# A nanobody against a helix of bacterial putative C-factor

An arginine stands in the middle of the site we are looking at, on a helix of a bacterial putative C-factor. Isoleucines and an alanine give it nonpolar neighbors, and glutamates follow on the next turns, so a binder meets hydrocarbon and both kinds of charge within a small area.

Here is the target: MQSLEEENVFTQFLINALGPLKIVKAFLPSLNTNAKLVFLTSKMGSVGDNNSGAYYGYRASKAALNAIAVSLARDLSPKGISVGIFHPGMVATQMTGGQGIPTIESARGLIERIESLNLNNSGKFFHQNGEELPW

And here is the starting nanobody: QVQLQESGGGLVQAGGSLRLSCAASGSISRFFLMDWDRQAPGKQRELVATIVKRDLEIYADSVKGRFTISRDNAKNTVYLQMNSLKPEDTAVYYCNAASFSKSGDRTDYWGQGTQVTVSS

A model of the two together, with the target as the first chain:
């Protein structure tokens, strides 16, 4: 709490939650029936998995994205549009000091989730490895 | 059950090339993805390259620009062309194929592996 900056929290909501929604709004009239709409979210947005606290803005913004995506899943189902809500895993990058999974592994897992996405599993929260995550 | 058999491994000098083959006992066109993995002595198995339906190719950073995955559906074979080989590429290379049921359940098929040794 001591280092919380409200401007940073607001910015995270704009980027992580509102931004994706605005993009969907812009493209929605152009989506075909049976289109797949995929949101990259984070395990950190899981309220049920939050044992460590902190990261108020980031966690809240990803939870907001999850809620938006679920609403879209329900609203777009009659049009045959499936909605994927996927955590890509902790990806090893130069910024993480190499911690996490290799980028190829995350990419492959996300492609598998997209292939398996259908109306029956639309709006569920999945890890790239196939595990269903708690909200 | 589809069986996978790797071949083409061997001993090669650094800078050299090898082409691995993964022959399937049945049609490979039914698989959503096929992989090459490798495991060096004392290390964890790592994903090297993936070819996905519609021939999308994905590579590990350590092999980009040097390795090329491809497939020939008529021969039911997936290939890994390995160029500019380094001693770090020494490993047992495994072929994997994955299919998905209508419910999204994944089934994997693995080969026995083929040894690649790169001498300095």
């Amino acid at each position: 709490m001591q280092s919380l900056e409200e401007e940073n929290v607001f910015t995270q909501f704009l980027i992580n939650a509102l931004g994706p929604l605005k993009i969907v709004k812009a493209f929605l009239p152009s989506l075909n029936t049976n289109a797949k709409l995929v949101f990259l979210t984070s395990k950190m947005g899981s309220v049920g998995d939050n044992n460590s606290g902190a990261y108020y803005g980031y966690r809240a913004s990803k939870a907001a994205l999850n809620a938006i995506a679920v609403s879209l899943a329900r609203d777009l189902s009659p049009k045959g549009i499936s909605v994927g809500i996927f955590h890509p895993g902790m990806v090893a990058t130069q910024m993480t000091g190499g911690q996490g999974i290799p980028t190829i592994e995350s990419a492959r897992g996300l492609i598998e989730r997209i292939e398996s996405l259908n109306l029956n599993n639309s709006g569920k929260f999945f890890h790239q490895n196939g595990e269903e995550l708690p909200w | 059950q589809v069986q996978l058999q790797e071949s083409g491994g061997g001993l090669v000098q650094a800078g050299g090339s090898l082409r691995l083959s993964c022959a399937a006992s049945g049609s490979i066109s039914r698989f959503f993805l096929m992989d090459w993995d490798r495991q060096a002595p004392g290390k964890q198995r790592e994903l090297v390259a993936t070819i996905v339906k519609r021939d999308l190719e994905i590579y590990a950073d350590s092999v980009k620009g040097r390795f090329t995955i491809s497939r020939d559906n008529a021969k039911n074979t997936v290939y890994l062309q390995m160029n500019s080989l380094k001693p770090e590429d020494t490993a047992v290379y495994y072929c994997n194929a994955a299919s998905f049921s209508k419910s999204g359940d994944r089934t994997d098929y693995w080969g026995q592996g083929t040894q690649v040794t790169v001498s300095s």

We number sequentially along each chain, without an antibody scheme. All the structures and binding outcomes are computed, and none has been checked by experiment.

At the outset, the target's Arg108 forms a salt bridge with the binder's Asp35 and rests against its Leu33, Leu47 and Thr50. The binder's CDR2 covers the nonpolar patch, while CDR1 and CDR3 reach the glutamates. Each design is made from the best one so far, which we call the template.

## CDR1 and CDR2 along the helix

We begin with Phe32Asn, Thr50Trp and Ile58Leu together, and get a poorer predicted binder. In the template, these positions lie against the target's Ile111 and Glu115, its Arg108, and its Ile104 and Ala107, respectively. The variant cannot be placed reliably, so we have no new contacts to read and cannot blame any one replacement.

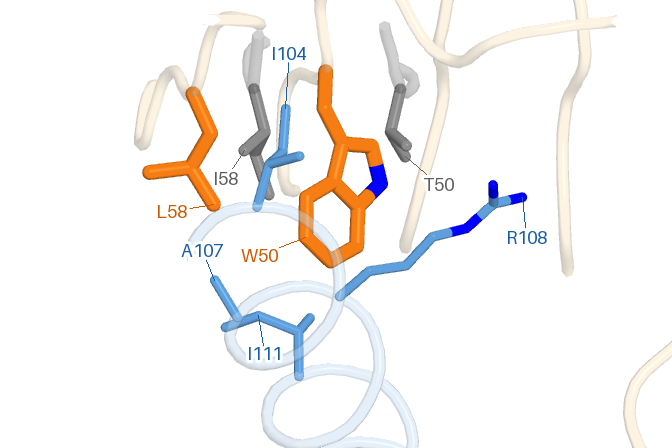
Thr50Trp and Ile58Leu near the target's Ile104, Ala107, Arg108 and Ile111, with old side chains gray, new ones orange and target residues blue. Throughout, dashed lines are the polar contacts of just the one model drawn; a bond that most other predictions lack is treated as absent in the text.

Lys53Arg, in CDR2, leaves predicted affinity about where it was. The lysine has no lasting partner, whereas the arginine forms a salt bridge with the target's Glu115. Perhaps the pairing only repays the cost of taking those charges away from water. We keep the lysine.

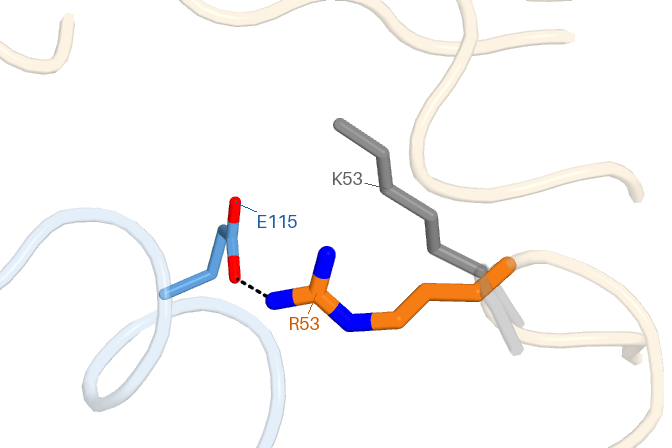
Lys53Arg beside the target's Glu115.

In CDR1, Phe32Leu is expected to hurt. The phenylalanine lies against the target's Ile111 and Glu115, and with leucine no dependable binding arrangement emerges. This particular template may rely on the broad surface of the ring.

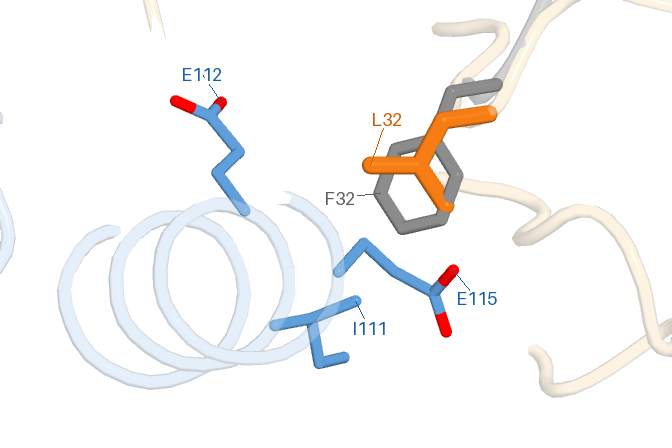
Phe32Leu with the target's Ile111, Glu112 and Glu115.

Ile58Leu on its own comes out ahead in the prediction. Both isomers touch the target's Ile104 and Ala107, but the binder's Phe100, over in CDR3, now also reaches the target's Glu115 and Ser116. Moving the side chain's branch outward may let the whole nanobody settle differently. This design becomes the template.

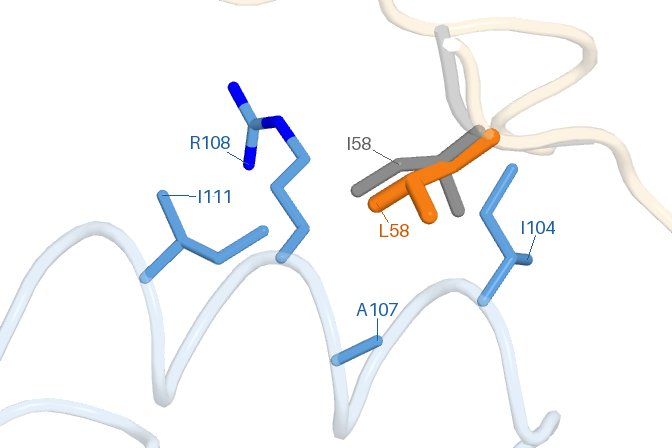
Ile58Leu among the target's Ile104, Ala107, Arg108 and Ile111.

## Across the three loops

Combining Leu33Ile, Leu58Asn and Arg106Phe gives much lower predicted affinity. In the template, Leu33 touches the target's Arg108 and Glu112, Leu58 covers the nonpolar patch, and Arg106 pairs with that same glutamate. The variant has no trustworthy placement. Losing a salt bridge and putting an amide against hydrocarbon are both plausible costs, but we cannot separate them.

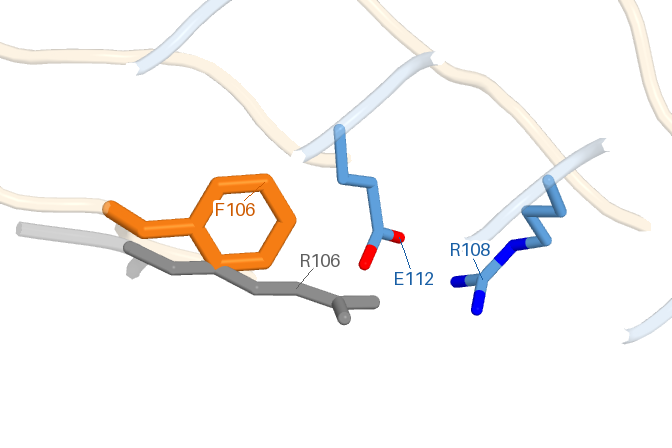
Arg106Phe, laid onto the earlier design's pose, near the target's Arg108 and Glu112.

For Phe32Tyr, the predicted effect is strongly negative. The original ring sits on the target's Ile111 and Glu115, and adding a hydroxyl leaves the complex without a reliable arrangement. There may be no room or suitable partner for that polar tip.

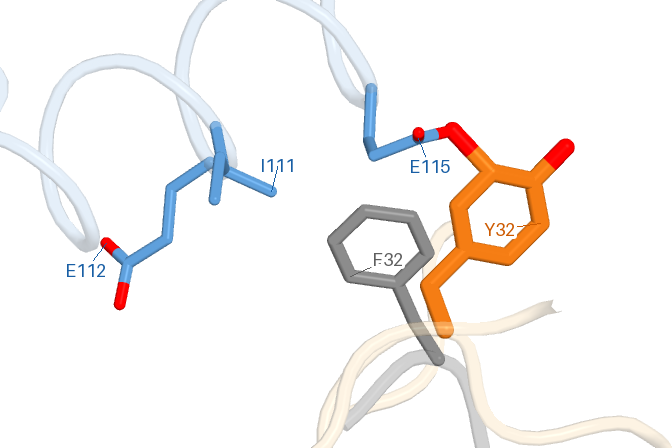
Phe32Tyr with the target's Ile111, Glu112 and Glu115.

Ser101Asp, in CDR3, makes essentially no difference to the prediction. Neither side chain keeps contact with the target, which probably explains why the added charge matters so little. The serine stays.

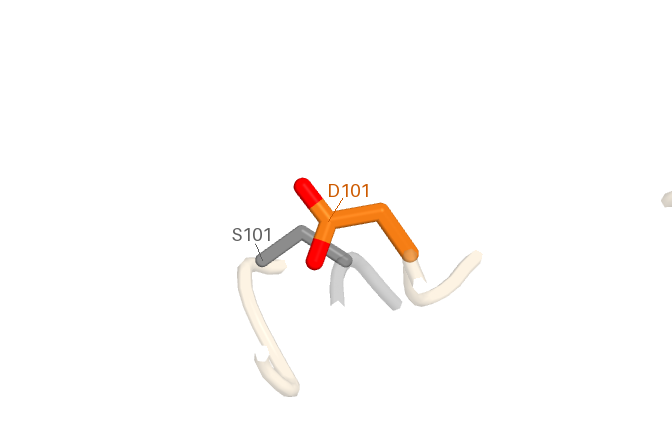
Ser101Asp, with no target residue close enough to be drawn.

With Phe32Tyr, Leu33Tyr and Leu58Phe together, the design falls far behind in the prediction. The original residues span the target's helix from Ile104 to Glu115, and we cannot say where their larger successors would sit. Crowding is possible, although Phe32Tyr is already costly alone, so we learn little about the other two.

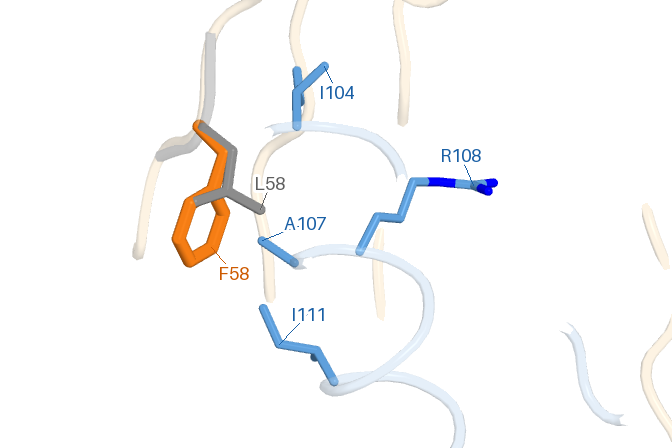
Leu58Phe, laid onto the earlier design's pose, near the target's Ile104, Ala107, Arg108 and Ile111.

## CDR3 and the charged side of the helix

Arg106Lys yields a better predicted binder. The lysine keeps the salt bridge to the target's Glu112 and now also nestles against that residue, while remaining near the like charge of the target's Arg108. Meanwhile, the target's Ser116 gains a hydrogen bond from the backbone of the binder's Gly104 and loses touch with its Phe100. A more compact charged group may fit better here, and we carry it forward.

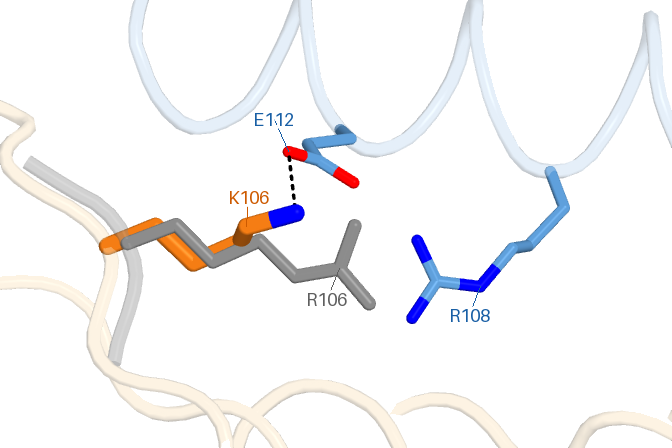
Arg106Lys beside the target's Arg108 and Glu112.

Next come Arg54Asn, Phe100Tyr and Asp108Glu in the binder, and predicted affinity is higher. The tyrosine preserves the ring's contacts with the target's Glu112 and Glu115 and adds a hydrogen bond to Glu112. Binder positions 54 and 108 have no steady partner before or after.

Elsewhere, the binder's Leu58 reaches the target's Arg108, its Gly104 loses the backbone hydrogen bond, and its Lys106 gives up close packing while keeping the salt bridge. The tyrosine's hydroxyl is a tempting explanation, but this design does not isolate it. All three replacements enter the template.

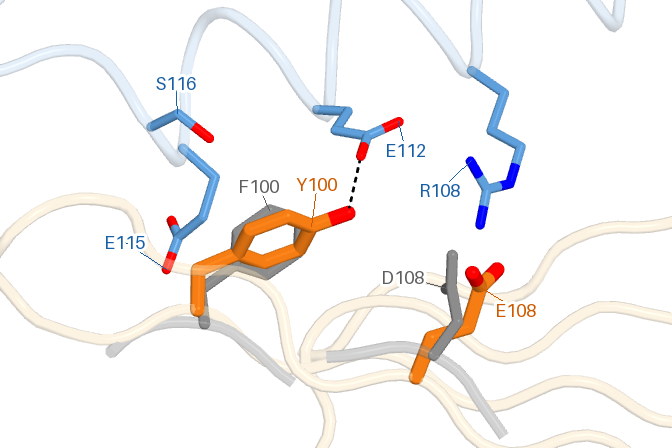
The binder's Phe100Tyr and Asp108Glu with the target's Arg108, Glu112, Glu115 and Ser116.

Ala98Val comes out roughly level in the prediction. Alanine grazes the target's Arg108, and valine grazes both Arg108 and Glu112. The binder's Leu58 also picks up the target's Ile111, and its Asn96 hydrogen-bonds to the target's Arg108. These additions bring no evident benefit, and alanine remains.

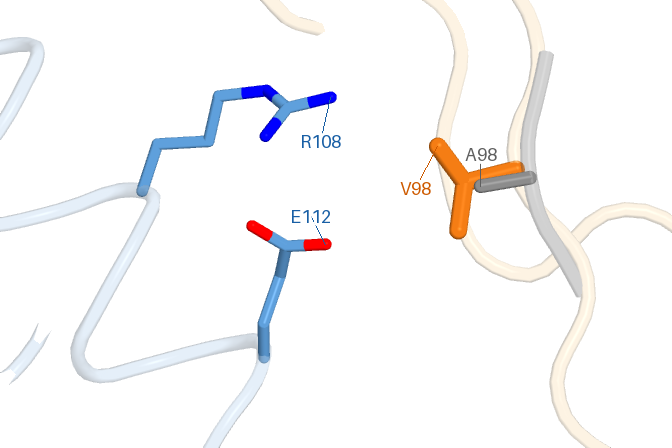
Ala98Val near the target's Arg108 and Glu112.

## Around the central arginine

Thr50Glu, in CDR2, is expected to hurt badly. In this template the threonine only brushes the target's Ile104 and Arg108, and the glutamate variant finds no convincing position on the target. An acid near an arginine sounds attractive, but the binder's Asp35 already supplies one. A second may be hard to bury beside the nonpolar patch.

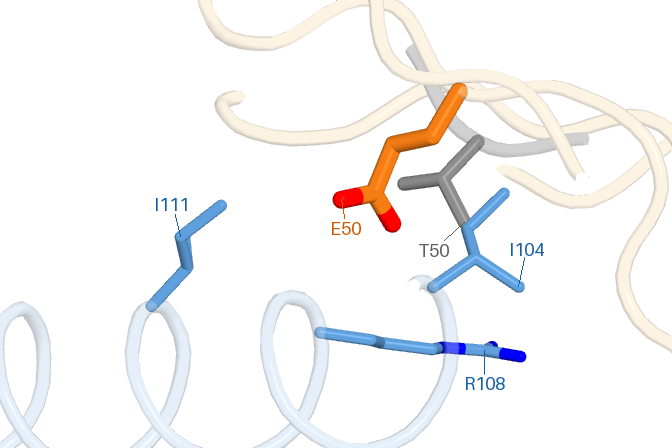
Thr50Glu among the target's Ile104, Arg108 and Ile111.

In CDR1, Leu33Trp makes a much poorer predicted binder. Like leucine, tryptophan touches the target's Arg108 and Glu112, and it even adds a hydrogen bond to the glutamate. However, the binder's Asp35 and Leu58 both lose their packing against the arginine. The bulky ring may win its own bond by disturbing its neighbors' fit.

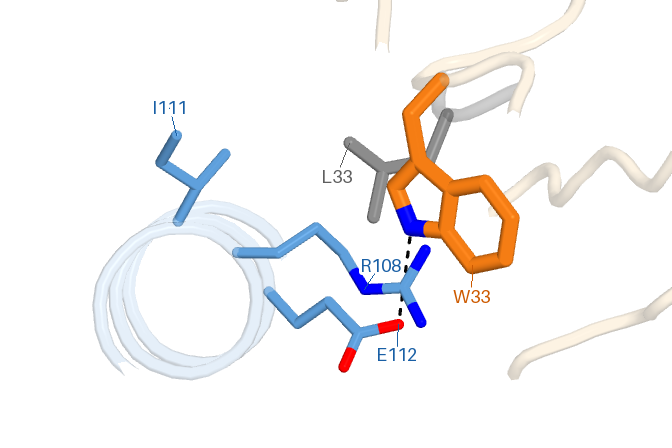
Leu33Trp with the target's Arg108, Ile111 and Glu112.

## CDR3 toward the helix's C-terminus

The predicted effect of the binder's Gly104Ser is neutral. Glycine lightly touches the target's Ser116 and Asn118, whereas serine rests on Ser116 and hydrogen-bonds to its backbone and to Asn118. At this edge of the site, such bonds may simply replace bonds to water. We keep glycine.

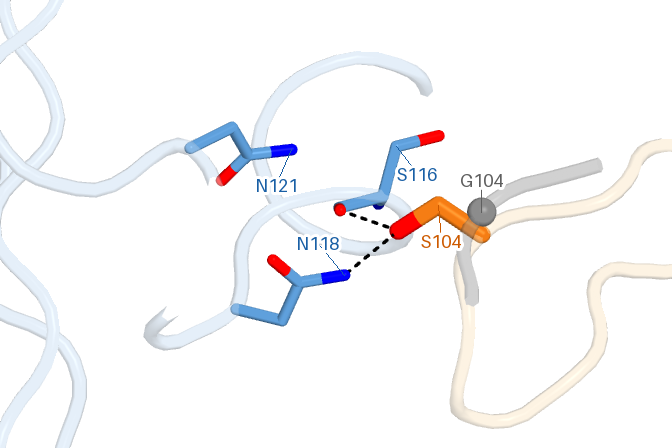
Gly104Ser near the target's Ser116, Asn118 and Asn121.

With Lys106Asn, predicted affinity is far lower. The salt bridge to the target's Glu112 gives way to a hydrogen bond. The binder's Asn96 gains a hydrogen bond and its Glu108 a salt bridge, both to the target's Arg108, but that binder glutamate also sits near the target's Glu112. We can infer that a positive charge at position 106 matters, possibly both as a partner and as a buffer between acids.

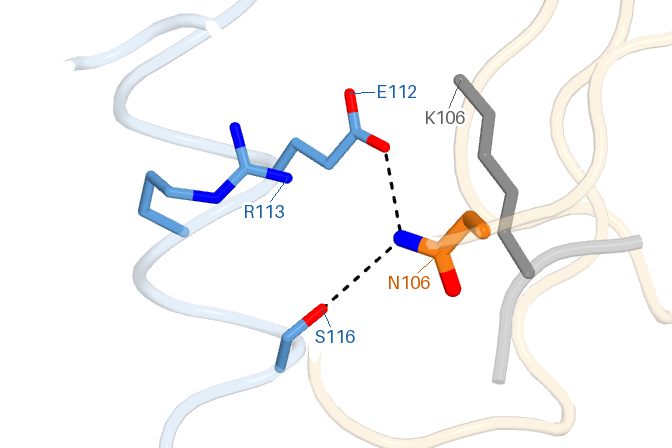
Lys106Asn with the target's Glu112, Arg113 and Ser116.

## Around the target's Ile111 and Glu115

Phe32Leu, Lys53Arg and Tyr100Phe together roughly tie with the template in the prediction. Leucine retains the contacts with the target's Ile111 and Glu115, arginine adds a salt bridge to Glu115, and phenylalanine keeps the ring's packing without the hydrogen bond to Glu112. The target's Arg108 gains polar partners in the binder's Asn96 and Glu108 but loses its Leu58 contact, and the binder's Gly104 backbone bonds to the target's Ser116 again.

So leucine at position 32, unfavorable earlier, is tolerated in this setting. Gains and losses may be cancelling, and the template stands.

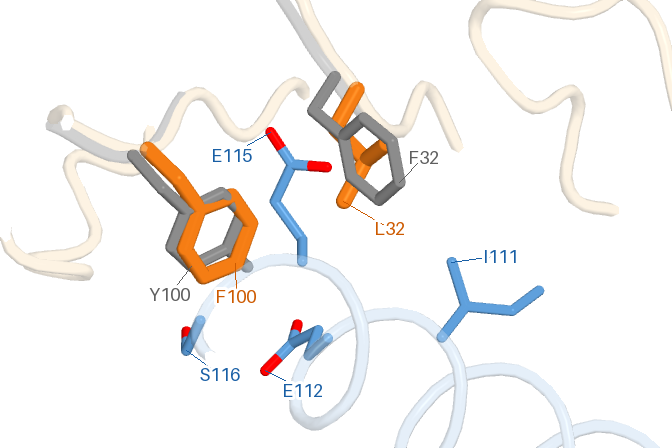
Tyr100Phe and Phe32Leu with the target's Ile111, Glu112, Glu115 and Ser116.

Val52Ile, in CDR2, comes out behind in the prediction. Both side chains lean on the target's Ile111, so the contacts do not explain the difference. The extra carbon may be awkward to accommodate, and valine stays.

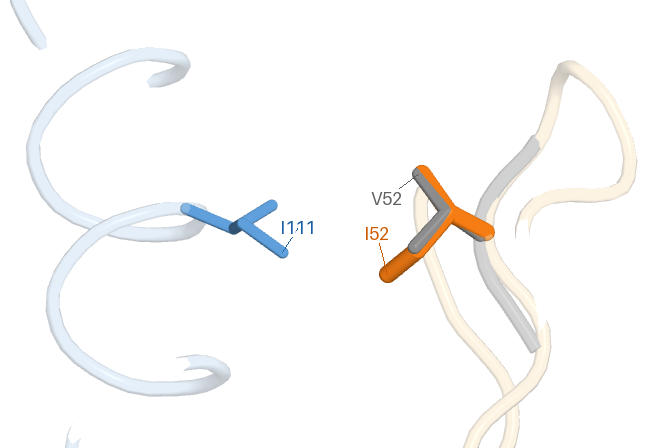
Val52Ile beside the target's Ile111.

## The whole interface

The best design carries Arg54Asn, Ile58Leu, Phe100Tyr, Arg106Lys and Asp108Glu. It is a far better predicted binder than the starting nanobody, with moderate confidence in its modeled interface.

Its sequence is: QVQLQESGGGLVQAGGSLRLSCAASGSISRFFLMDWDRQAPGKQRELVATIVKNDLELYADSVKGRFTISRDNAKNTVYLQMNSLKPEDTAVYYCNAASYSKSGDKTEYWGQGTQVTVSS

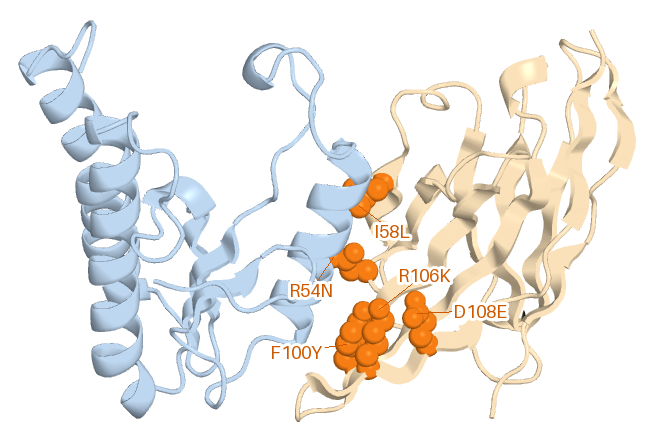
The whole final complex, with the target pale blue, the binder pale orange and side chains that differ from the start as orange spheres.

What does this target want from a binder? The predictions favor a close fit around its Arg108, provided here by the binder's acidic Asp35 and leucines at 33, 47 and 58, though positions 35 and 47 are never varied. Over the target's Ile104, Ala107 and Ile111, they favor nonpolar side chains of particular shapes: leucine at binder position 58, valine at 52 and phenylalanine at 32, where tolerance of leucine depends on the setting.

Opposite the target's Glu112, they favor a positive charge at binder position 106, with lysine ahead of arginine. An aromatic ring at binder position 100 covers both glutamates, though tyrosine's advantage appears only alongside other replacements. A backbone hydrogen bond between the binder's Lys102 and the target's Asn118 completes the edge.

The predictions argue against tyrosine at binder position 32, tryptophan at 33, glutamate at 50, isoleucine at 52 and loss of the charge at 106. Extra polar contacts at the rim earn little, so the favored binder keeps its central charges paired and its nonpolar side chains closely fitted to the helix.